Scientist: The target is a DUF7587 domain-containing protein from Phytophthora: MPSTTSNLVAQFECTEDQVPERLYRVRYSGNQSLKARVKPAFKSEGDFKQAVEQHLTWCSCERTPFVSLFANKDHAGTWAQRLLEHGYHDVVLLEVDASRLGSLFCVRDLVNRQGVHTTLSERMYEDEFLVLRKIPRRSVLDKTVVSLDSVTEEETASYHSSDSEATRDGDTELSRSFCALHVDGHP

The starting binder is: MSEEIKKFAEEAKKVLEKGPNISDEEIKEIFAKFLEVLSKVLGFEDEDLEGMKKANLSEMLKLLKNFVEEVEEKIEEKGYVSPSDFDEAQFFR

Predicted complex (target, then binder):
Amino acid sequence: MPSTTSNLVAQFECTEDQVPERLYRVRYSGNQSLKARVKPAFKSEGDFKQAVEQHLTWCSCERTPFVSLFANKDHAGTWAQRLLEHGYHDVVLLEVDASRLGSLFCVRDLVNRQGVHTTLSERMYEDEFLVLRKIPRRSVLDKTVVSLDSVTEEETASYHSSDSEATRDGDTELSRSFCALHVDGHP
Amino acid sequence: MSEEIKKFAEEAKKVLEKGPNISDEEIKEIFAKFLEVLSKVLGFEDEDLEGMKKANLSEMLKLLKNFVEEVEEKIEEKGYVSPSDFDEAQFFR
Repeated sequence: MPSTTSNLVAQFECTEDQVPERLYRVRYSGNQSLKARVKPAFKSEGDFKQAVEQHLTWCSCERTPFVSLFANKDHAGTWAQRLLEHGYHDVVLLEVDASRLGSLFCVRDLVNRQGVHTTLSERMYEDEFLVLRKIPRRSVLDKTVVSLDSVTEEETASYHSSDSEATRDGDTELSRSFCALHVDGHP
Repeated sequence: MSEEIKKFAEEAKKVLEKGPNISDEEIKEIFAKFLEVLSKVLGFEDEDLEGMKKANLSEMLKLLKNFVEEVEEKIEEKGYVSPSDFDEAQFFR
């Protein structure tokens, strides 16, 4: 007999046509884990939705049974680059085979059709998926160590010379969007 | 910028400490200042703030509490807070 938790998972999980082929996750010095720290235990629809809402609450440190992945590689890559620029290390972009994941939930669907509430803007969650409990190691197809030096051999030499200048000179679009992050002299 | 974040967090904390005595108007007023900090100091674009602008009073209080707690944690850990400390909050869950 399926448990109450299993029934609720089945109720909310993606249909086959909602599942992208590839999903992406960034690992870095502050968060290396592919496993949620809380076991799924849902006694009602309300419990499930509350756990999702908690997971989608900006600036929350409360643990949930979900792990986020993103369908847009460029979205994940942009965040990886930002982490490097702000001093995090061991930044790795993971490419994940979605067909090898367990229960998967489409955040846009949960918010738009299932009554989940969030204060995140749509562009923050439009490509977000939640996997229950963990990303299995066998689902990871590729790992790319992300660095400012990960370019061709020719650009590696030029890159070293321009690294300090380009970061400050690359002020235009990125600096304008996150000017306060770079201007206060954060090491 | 670090000073601006810290000053706002202190102001927000005083409002939050009123507990059940906080009026709806006080919540909305401090939340409007919060959105200004997110925009001017943390670099949020108007599109990024659309979800927060629709927050109900309970959600406003939760966002404010989370922000104050994060600011206090970073100050305790390293003695200051900067805009980049909020990249994890925006990005990773």

Colleague: All structures and outcomes here are computed predictions, not measurements.

Scientist: The first round is D48E+A89D. Binder D48 salt-bridges target R123 and touches M124; binder A89 sits against target W58 and C59. Where does the variant land relative to the start, our reference?

Colleague: Far below it, with no reliable predicted pose. Charge beside W58 may be costly, but neither mutation is tested alone.

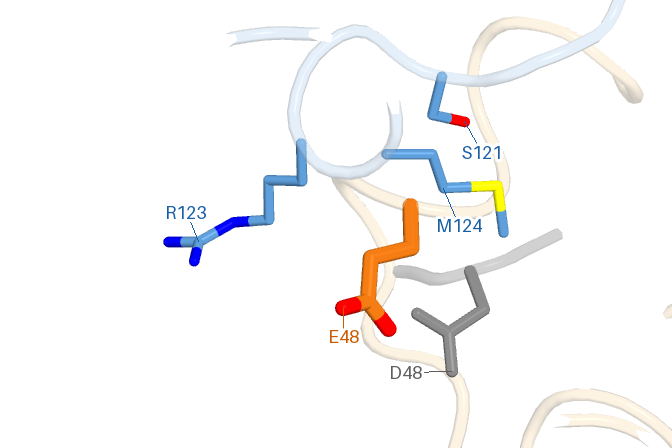
D48E near target S121, R123 and M124, with the old side chain gray, the new orange and the target blue. Only one of the repeated predictions is pictured each time, with dashes for its possible hydrogen bonds; the description keeps to bonds found in a majority of the models.

Scientist: In G51S+P83I+F86V, G51 grazes target T119 through S121, P83 has no steady contact, and F86 meets target W58 and C59. Which way would binding move?

Colleague: Sharply downward in the prediction, with no dependable pose. Replacing glycine and proline might disturb the backbone.

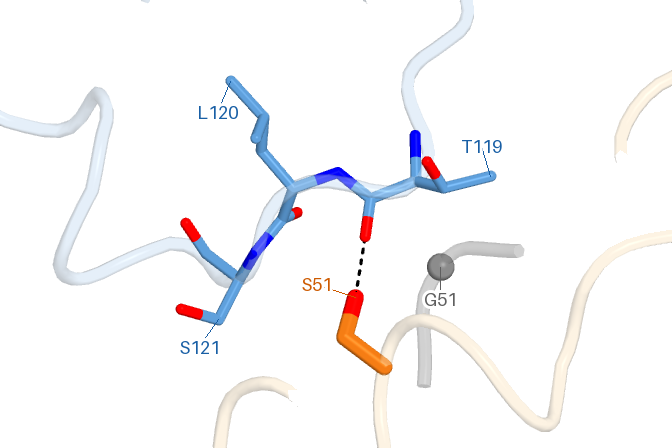
G51S beside target T119, L120 and S121.

Scientist: Would E45L+F92Y+R93Q strengthen the grip? E45 pairs with target R123, F92 touches target Y28, and R93 bonds to target R25, S68 and E128.

Colleague: No, the predicted grip is far weaker. No convincing complex forms, perhaps because two salt bridges are removed.

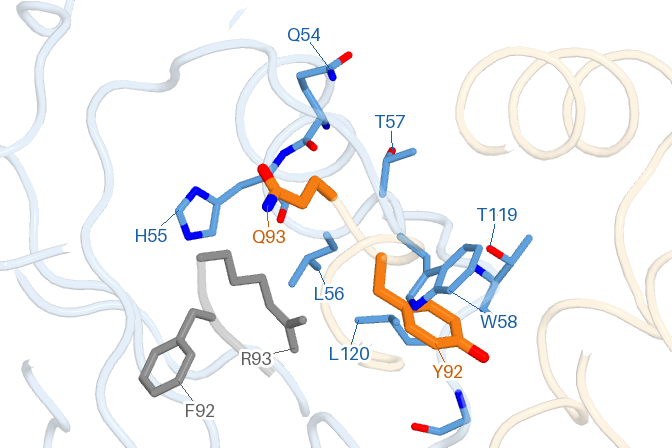
R93Q and F92Y, with target H55, L56 and W58.

Scientist: G51H+E88V changes that glycine again, plus E88, which touches target Y28 and hydrogen-bonds to target Y88. Where does it land?

Colleague: Far below the reference, its modelled placement uncertain. Both G51 variants fare badly, so space may be tight there, though neither isolates that position.

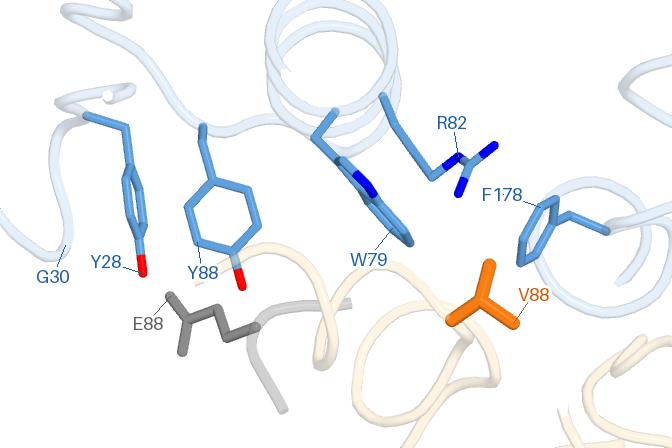
E88V near target Y28 and Y88.

Scientist: L63 and F67 both rest against target W58, with L63 also reaching target T119. How would L63Y+F67R move binding?

Colleague: Steeply downward, with no trustworthy predicted pose. More polar side chains probably spoil the hydrophobic pocket around that tryptophan.

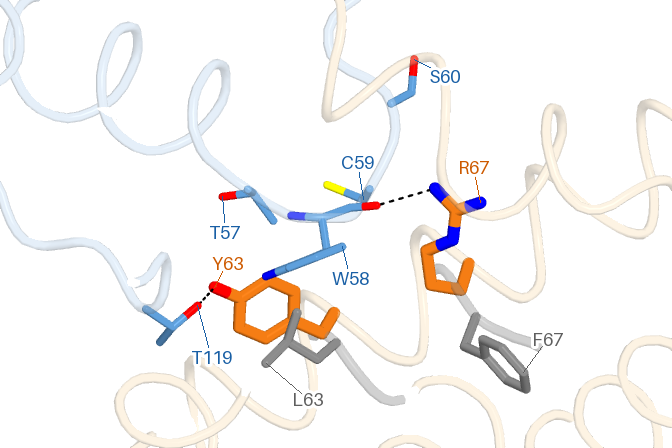
L63Y and F67R around target W58, C59 and T119.

Scientist: Would E45L+F86M tighten the hold? It replaces the partner of target R123 and a ring against target W58 and C59.

Colleague: No, predicted binding is much weaker and the pose unresolved. Losing either the charge or the ring could be responsible.

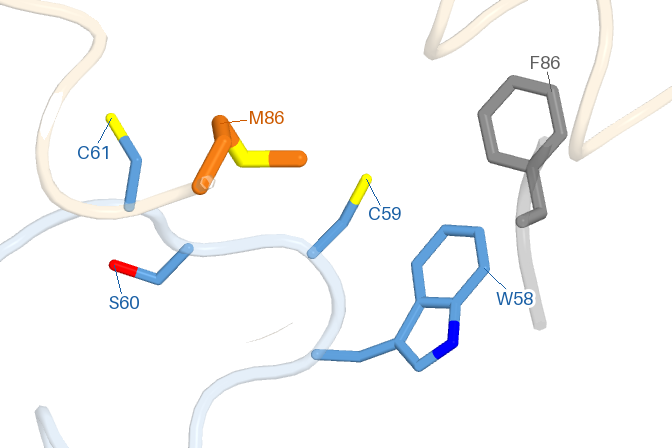
F86M beside target W58 and C59.

Scientist: Next is D87V+F91Y. D87 touches target R82 and hydrogen-bonds to H86; F91 lies against target V26, W79 and L83. How does it compare?

Colleague: It is predicted far above the start and becomes the reference. In a shifted pose, V87 contacts target W79, R82, L83 and H86, while Y91 reaches target F70. Valine plausibly suits this largely nonpolar helix face, though either mutation may contribute.

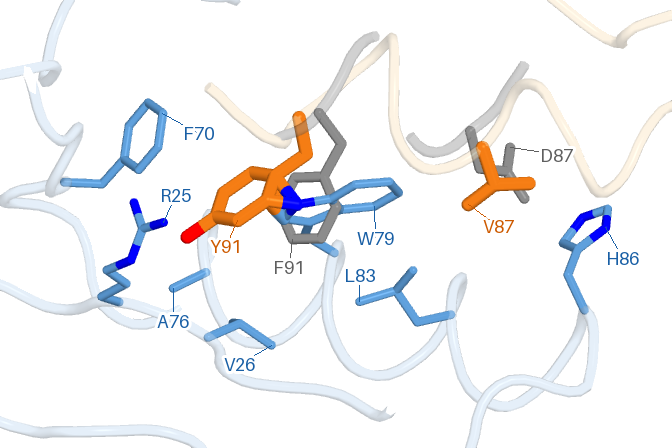
D87V and F91Y among target F70, W79, L83 and H86.

Scientist: S84 now hydrogen-bonds to target H86 and Y88, while Q90 brushes target W58 and M124. Which way would S84D+Q90R take binding?

Colleague: Downward, the prediction says. D84 keeps only the H86 bond, and R90 meets target W79 but approaches target R82, suggesting charge repulsion.

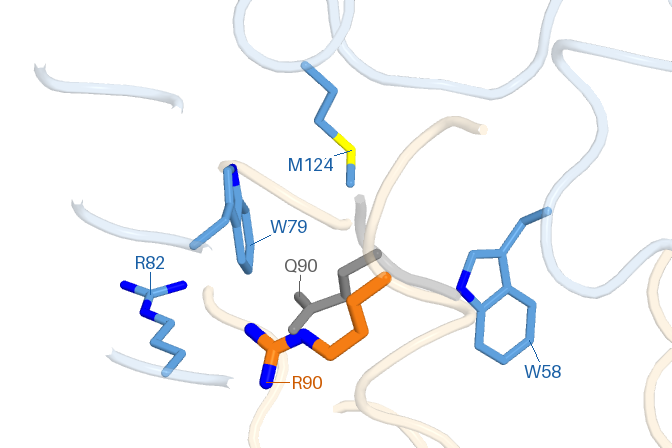
Q90R with target W58, W79, R82 and M124.

Scientist: Would D48Y+D85I improve the grip? D48 engages target S121, R123 and M124; D85 only skims target Y88.

Colleague: No, the modelled grip weakens greatly. Y48 retains only M124, and binder E45 also loses target R123, which apparently needs acidic partners.

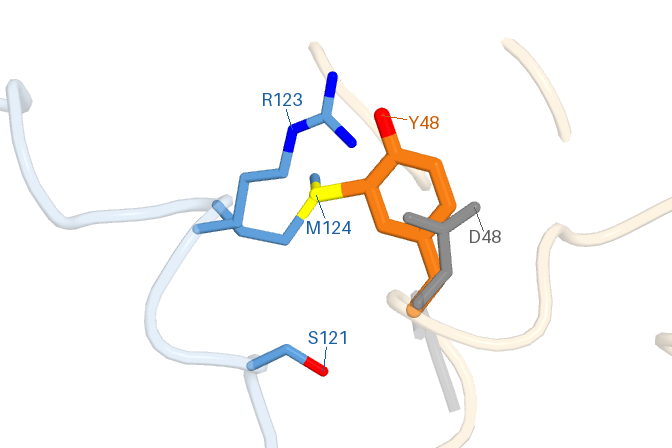
D48Y beside target S121, R123 and M124.

Scientist: E70 touches target C59, and Y91 touches target V26, F70 and W79. Where does E70R+Y91L land?

Colleague: About on par in the prediction, so the reference stays. R70 still meets C59, and L91 keeps F70 and W79, suggesting that position 91 can manage without a ring.

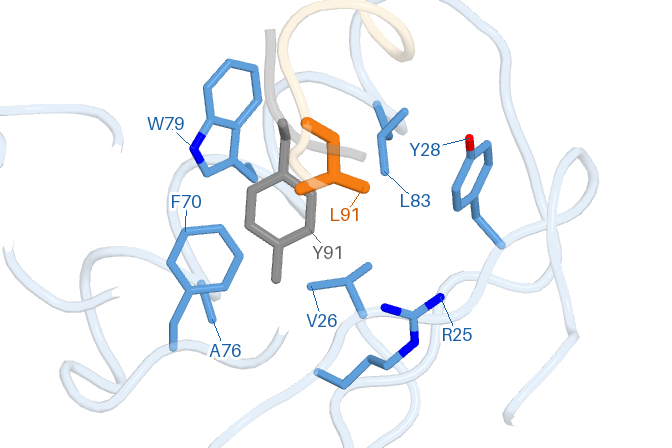
Y91L near target V26, F70 and W79.

Scientist: F34L+Y91L+F92A repeats that leucine. F34 contacts target W58, and F92 contacts target R25 and Y28. Does binding move?

Colleague: Predicted binding falls. Neither L34 nor A92 holds a steady contact. Since Y91L appeared tolerable before, those losses are the likelier cause.

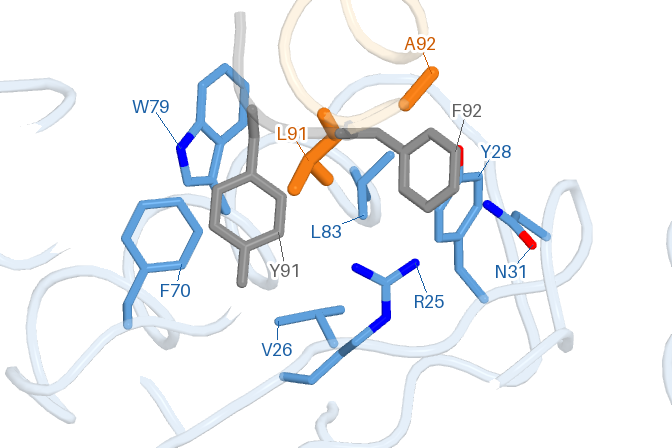
Y91L and F92A among target R25, Y28, W79 and L83.

Scientist: Would K62P+R93T strengthen binding? K62 contacts target Q54 and T57; R93 holds target R25, H55, S68 and E128.

Colleague: No, it is expected to be far weaker. P62 loses contact, and T93 trades the arginine's network for target W79. Proline may also distort its helix.

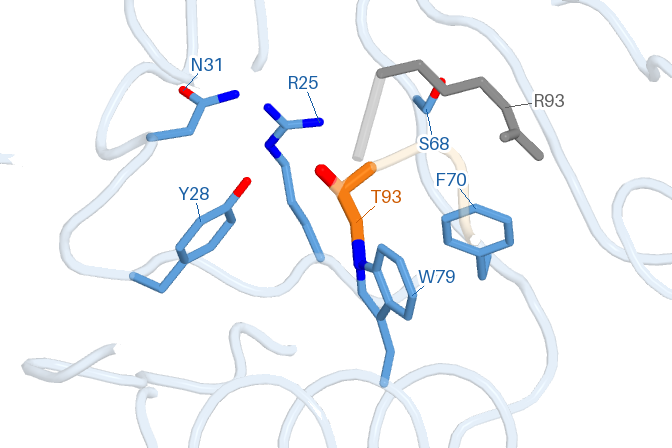
R93T with target R25, S68 and W79.

Scientist: E88 contacts target Y28 and Y88, and A89 adjoins target W58 and C59. Where does E88H+A89K rank?

Colleague: Above the reference in the prediction, so it takes over. H88 rests on target Y28 and hydrogen-bonds to target Y88. K89 keeps both neighbors and adds a backbone hydrogen bond to W58. Lysine's long stem may pack where aspartate could not, but the mutations' effects aren't separable.

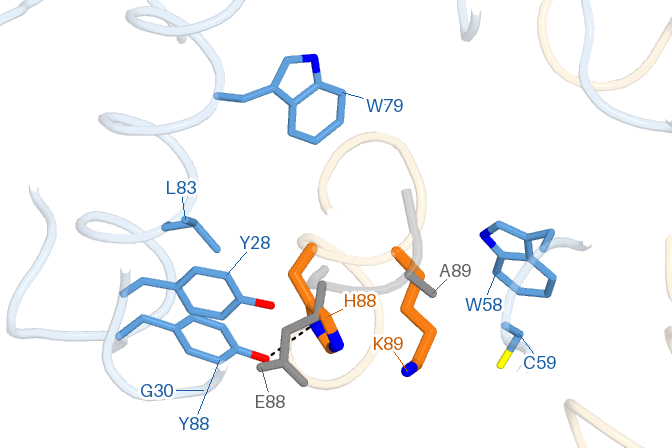
E88H and A89K with target Y28, W58, C59 and Y88.

Scientist: F92 now nestles among target V26, Y28, W79 and L83, while E70 still meets target C59. In what direction would E70L+F92M move binding?

Colleague: Downward, as modelled. L70 and M92 make only glancing contacts, so looser packing probably explains it.

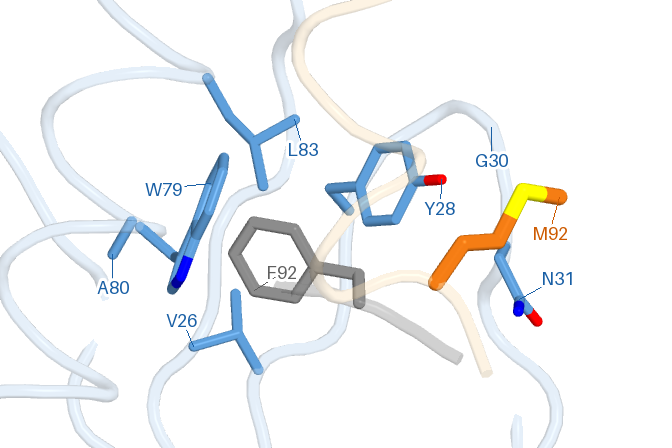
F92M near target V26, Y28, N31 and W79.

Scientist: Would D48R+M52Q grip harder? D48 pairs with target R123; M52 touches target W58 and shares a backbone hydrogen bond with target T119.

Colleague: No, predicted binding drops sharply, leaving no credible pose. Arginine could repel R123, and glutamine may cover W58 poorly.

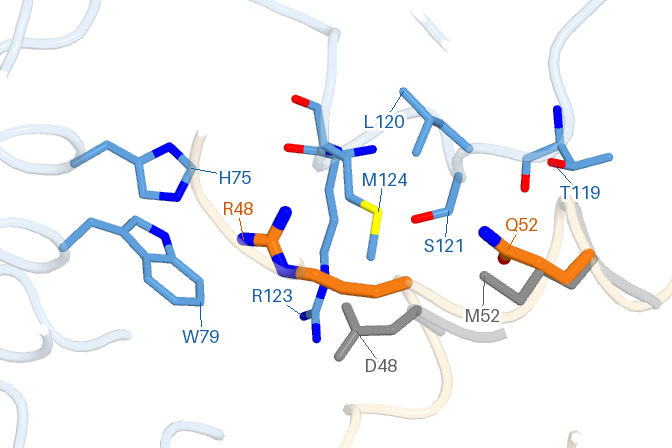
D48R and M52Q with target T119, R123 and M124.

Scientist: D48S+E59N replaces that same aspartate and E59, which hydrogen-bonds to target H117 and touches T119. Where does it land?

Colleague: Far below the reference, by prediction. The pose shifts, the H117 bond disappears, and binder positions 45 and 48 both lose target R123. Those polar links seem important.

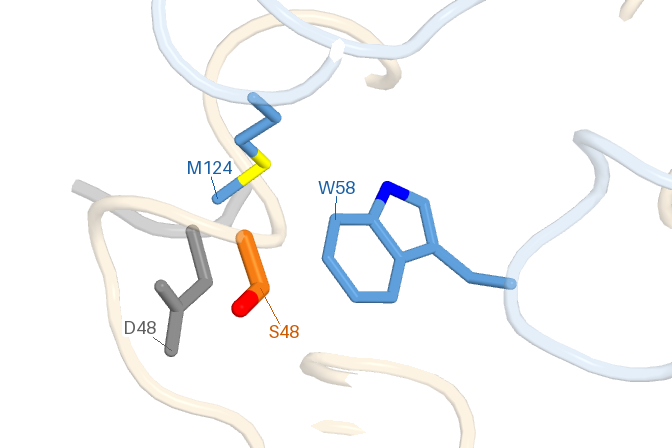
D48S with target W58 and M124.

Scientist: In F8M+Y91F+F92D, F8 has no steady contact, Y91 meets target F70, H75, A76 and W79, and F92 lies among target V26, Y28, W79 and L83. Which way would binding go?

Colleague: Upward in the prediction, making this the reference. F91 contacts target F70, W79 and L83. D92 salt-bridges target R25 and hydrogen-bonds to Y28 and N31, perhaps compensating for the lost ring as alanine and methionine could not. M8 stays unengaged, so contacts reveal no role for it.

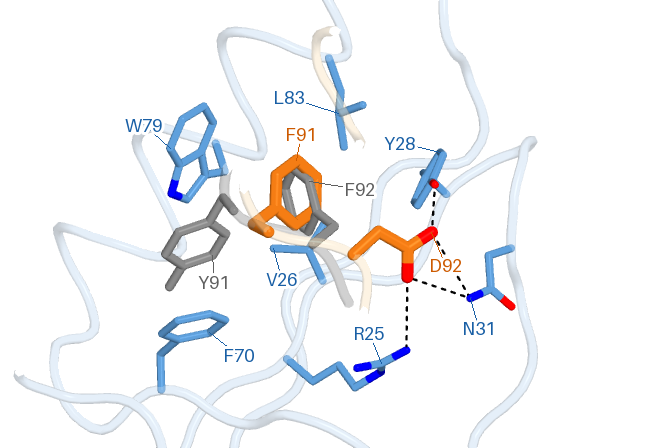
Y91F and F92D among target R25, Y28, N31, F70 and W79.

Scientist: Would E59N+F86V strengthen the hold? E59 still bonds to target H117, and F86 spans target W58 and C59.

Colleague: No, the computed hold is far weaker. N59 loses H117, V86 loses C59, and binder D92 loses its bridge to target R25. Both shorter side chains may lack the necessary reach.

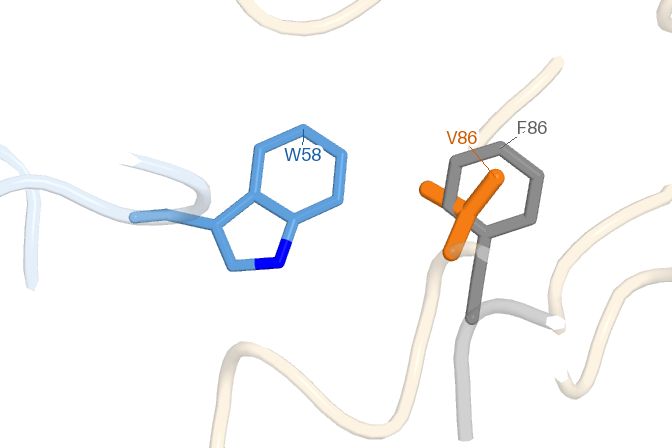
F86V beside target W58.

Scientist: Which design is best overall?

Colleague: The one carrying F8M+D87V+E88H+A89K+F92D, with position 91 back to phenylalanine. It is predicted to bind far better than the start, with a confidently modelled interface: MSEEIKKMAEEAKKVLEKGPNISDEEIKEIFAKFLEVLSKVLGFEDEDLEGMKKANLSEMLKLLKNFVEEVEEKIEEKGYVSPSDFVHKQFDR

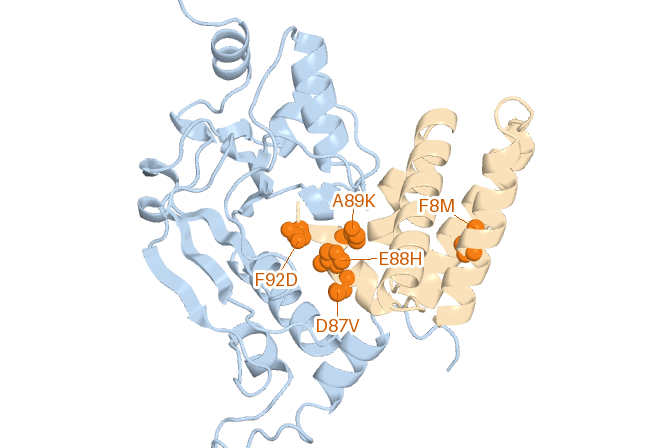
The final complex, with the target pale blue, the binder pale orange and side chains differing from the start as orange spheres.

Scientist: What does this target want from a binder?

Colleague: The predictions favor a hydrophobic pocket for target W58, built from binder F34, L38, F44, M52, L63, F67 and F86. They favor acids at binder 45, 47 and 48 facing target R123, and glutamate at 59 for target H117.

Near the binder's end, they favor valine at 87 and a bulky hydrophobic residue at 91 along the target helix bearing W79, with histidine at 88 and lysine at 89. Binder D92 and R93 complement the charges of target R25 and E128.

Although the mutations always come in combinations, the predictions argue against polar replacements in the tryptophan pocket, removing the acids around target R123, placing positive charge near target R82, or replacing binder G51, F86 or R93.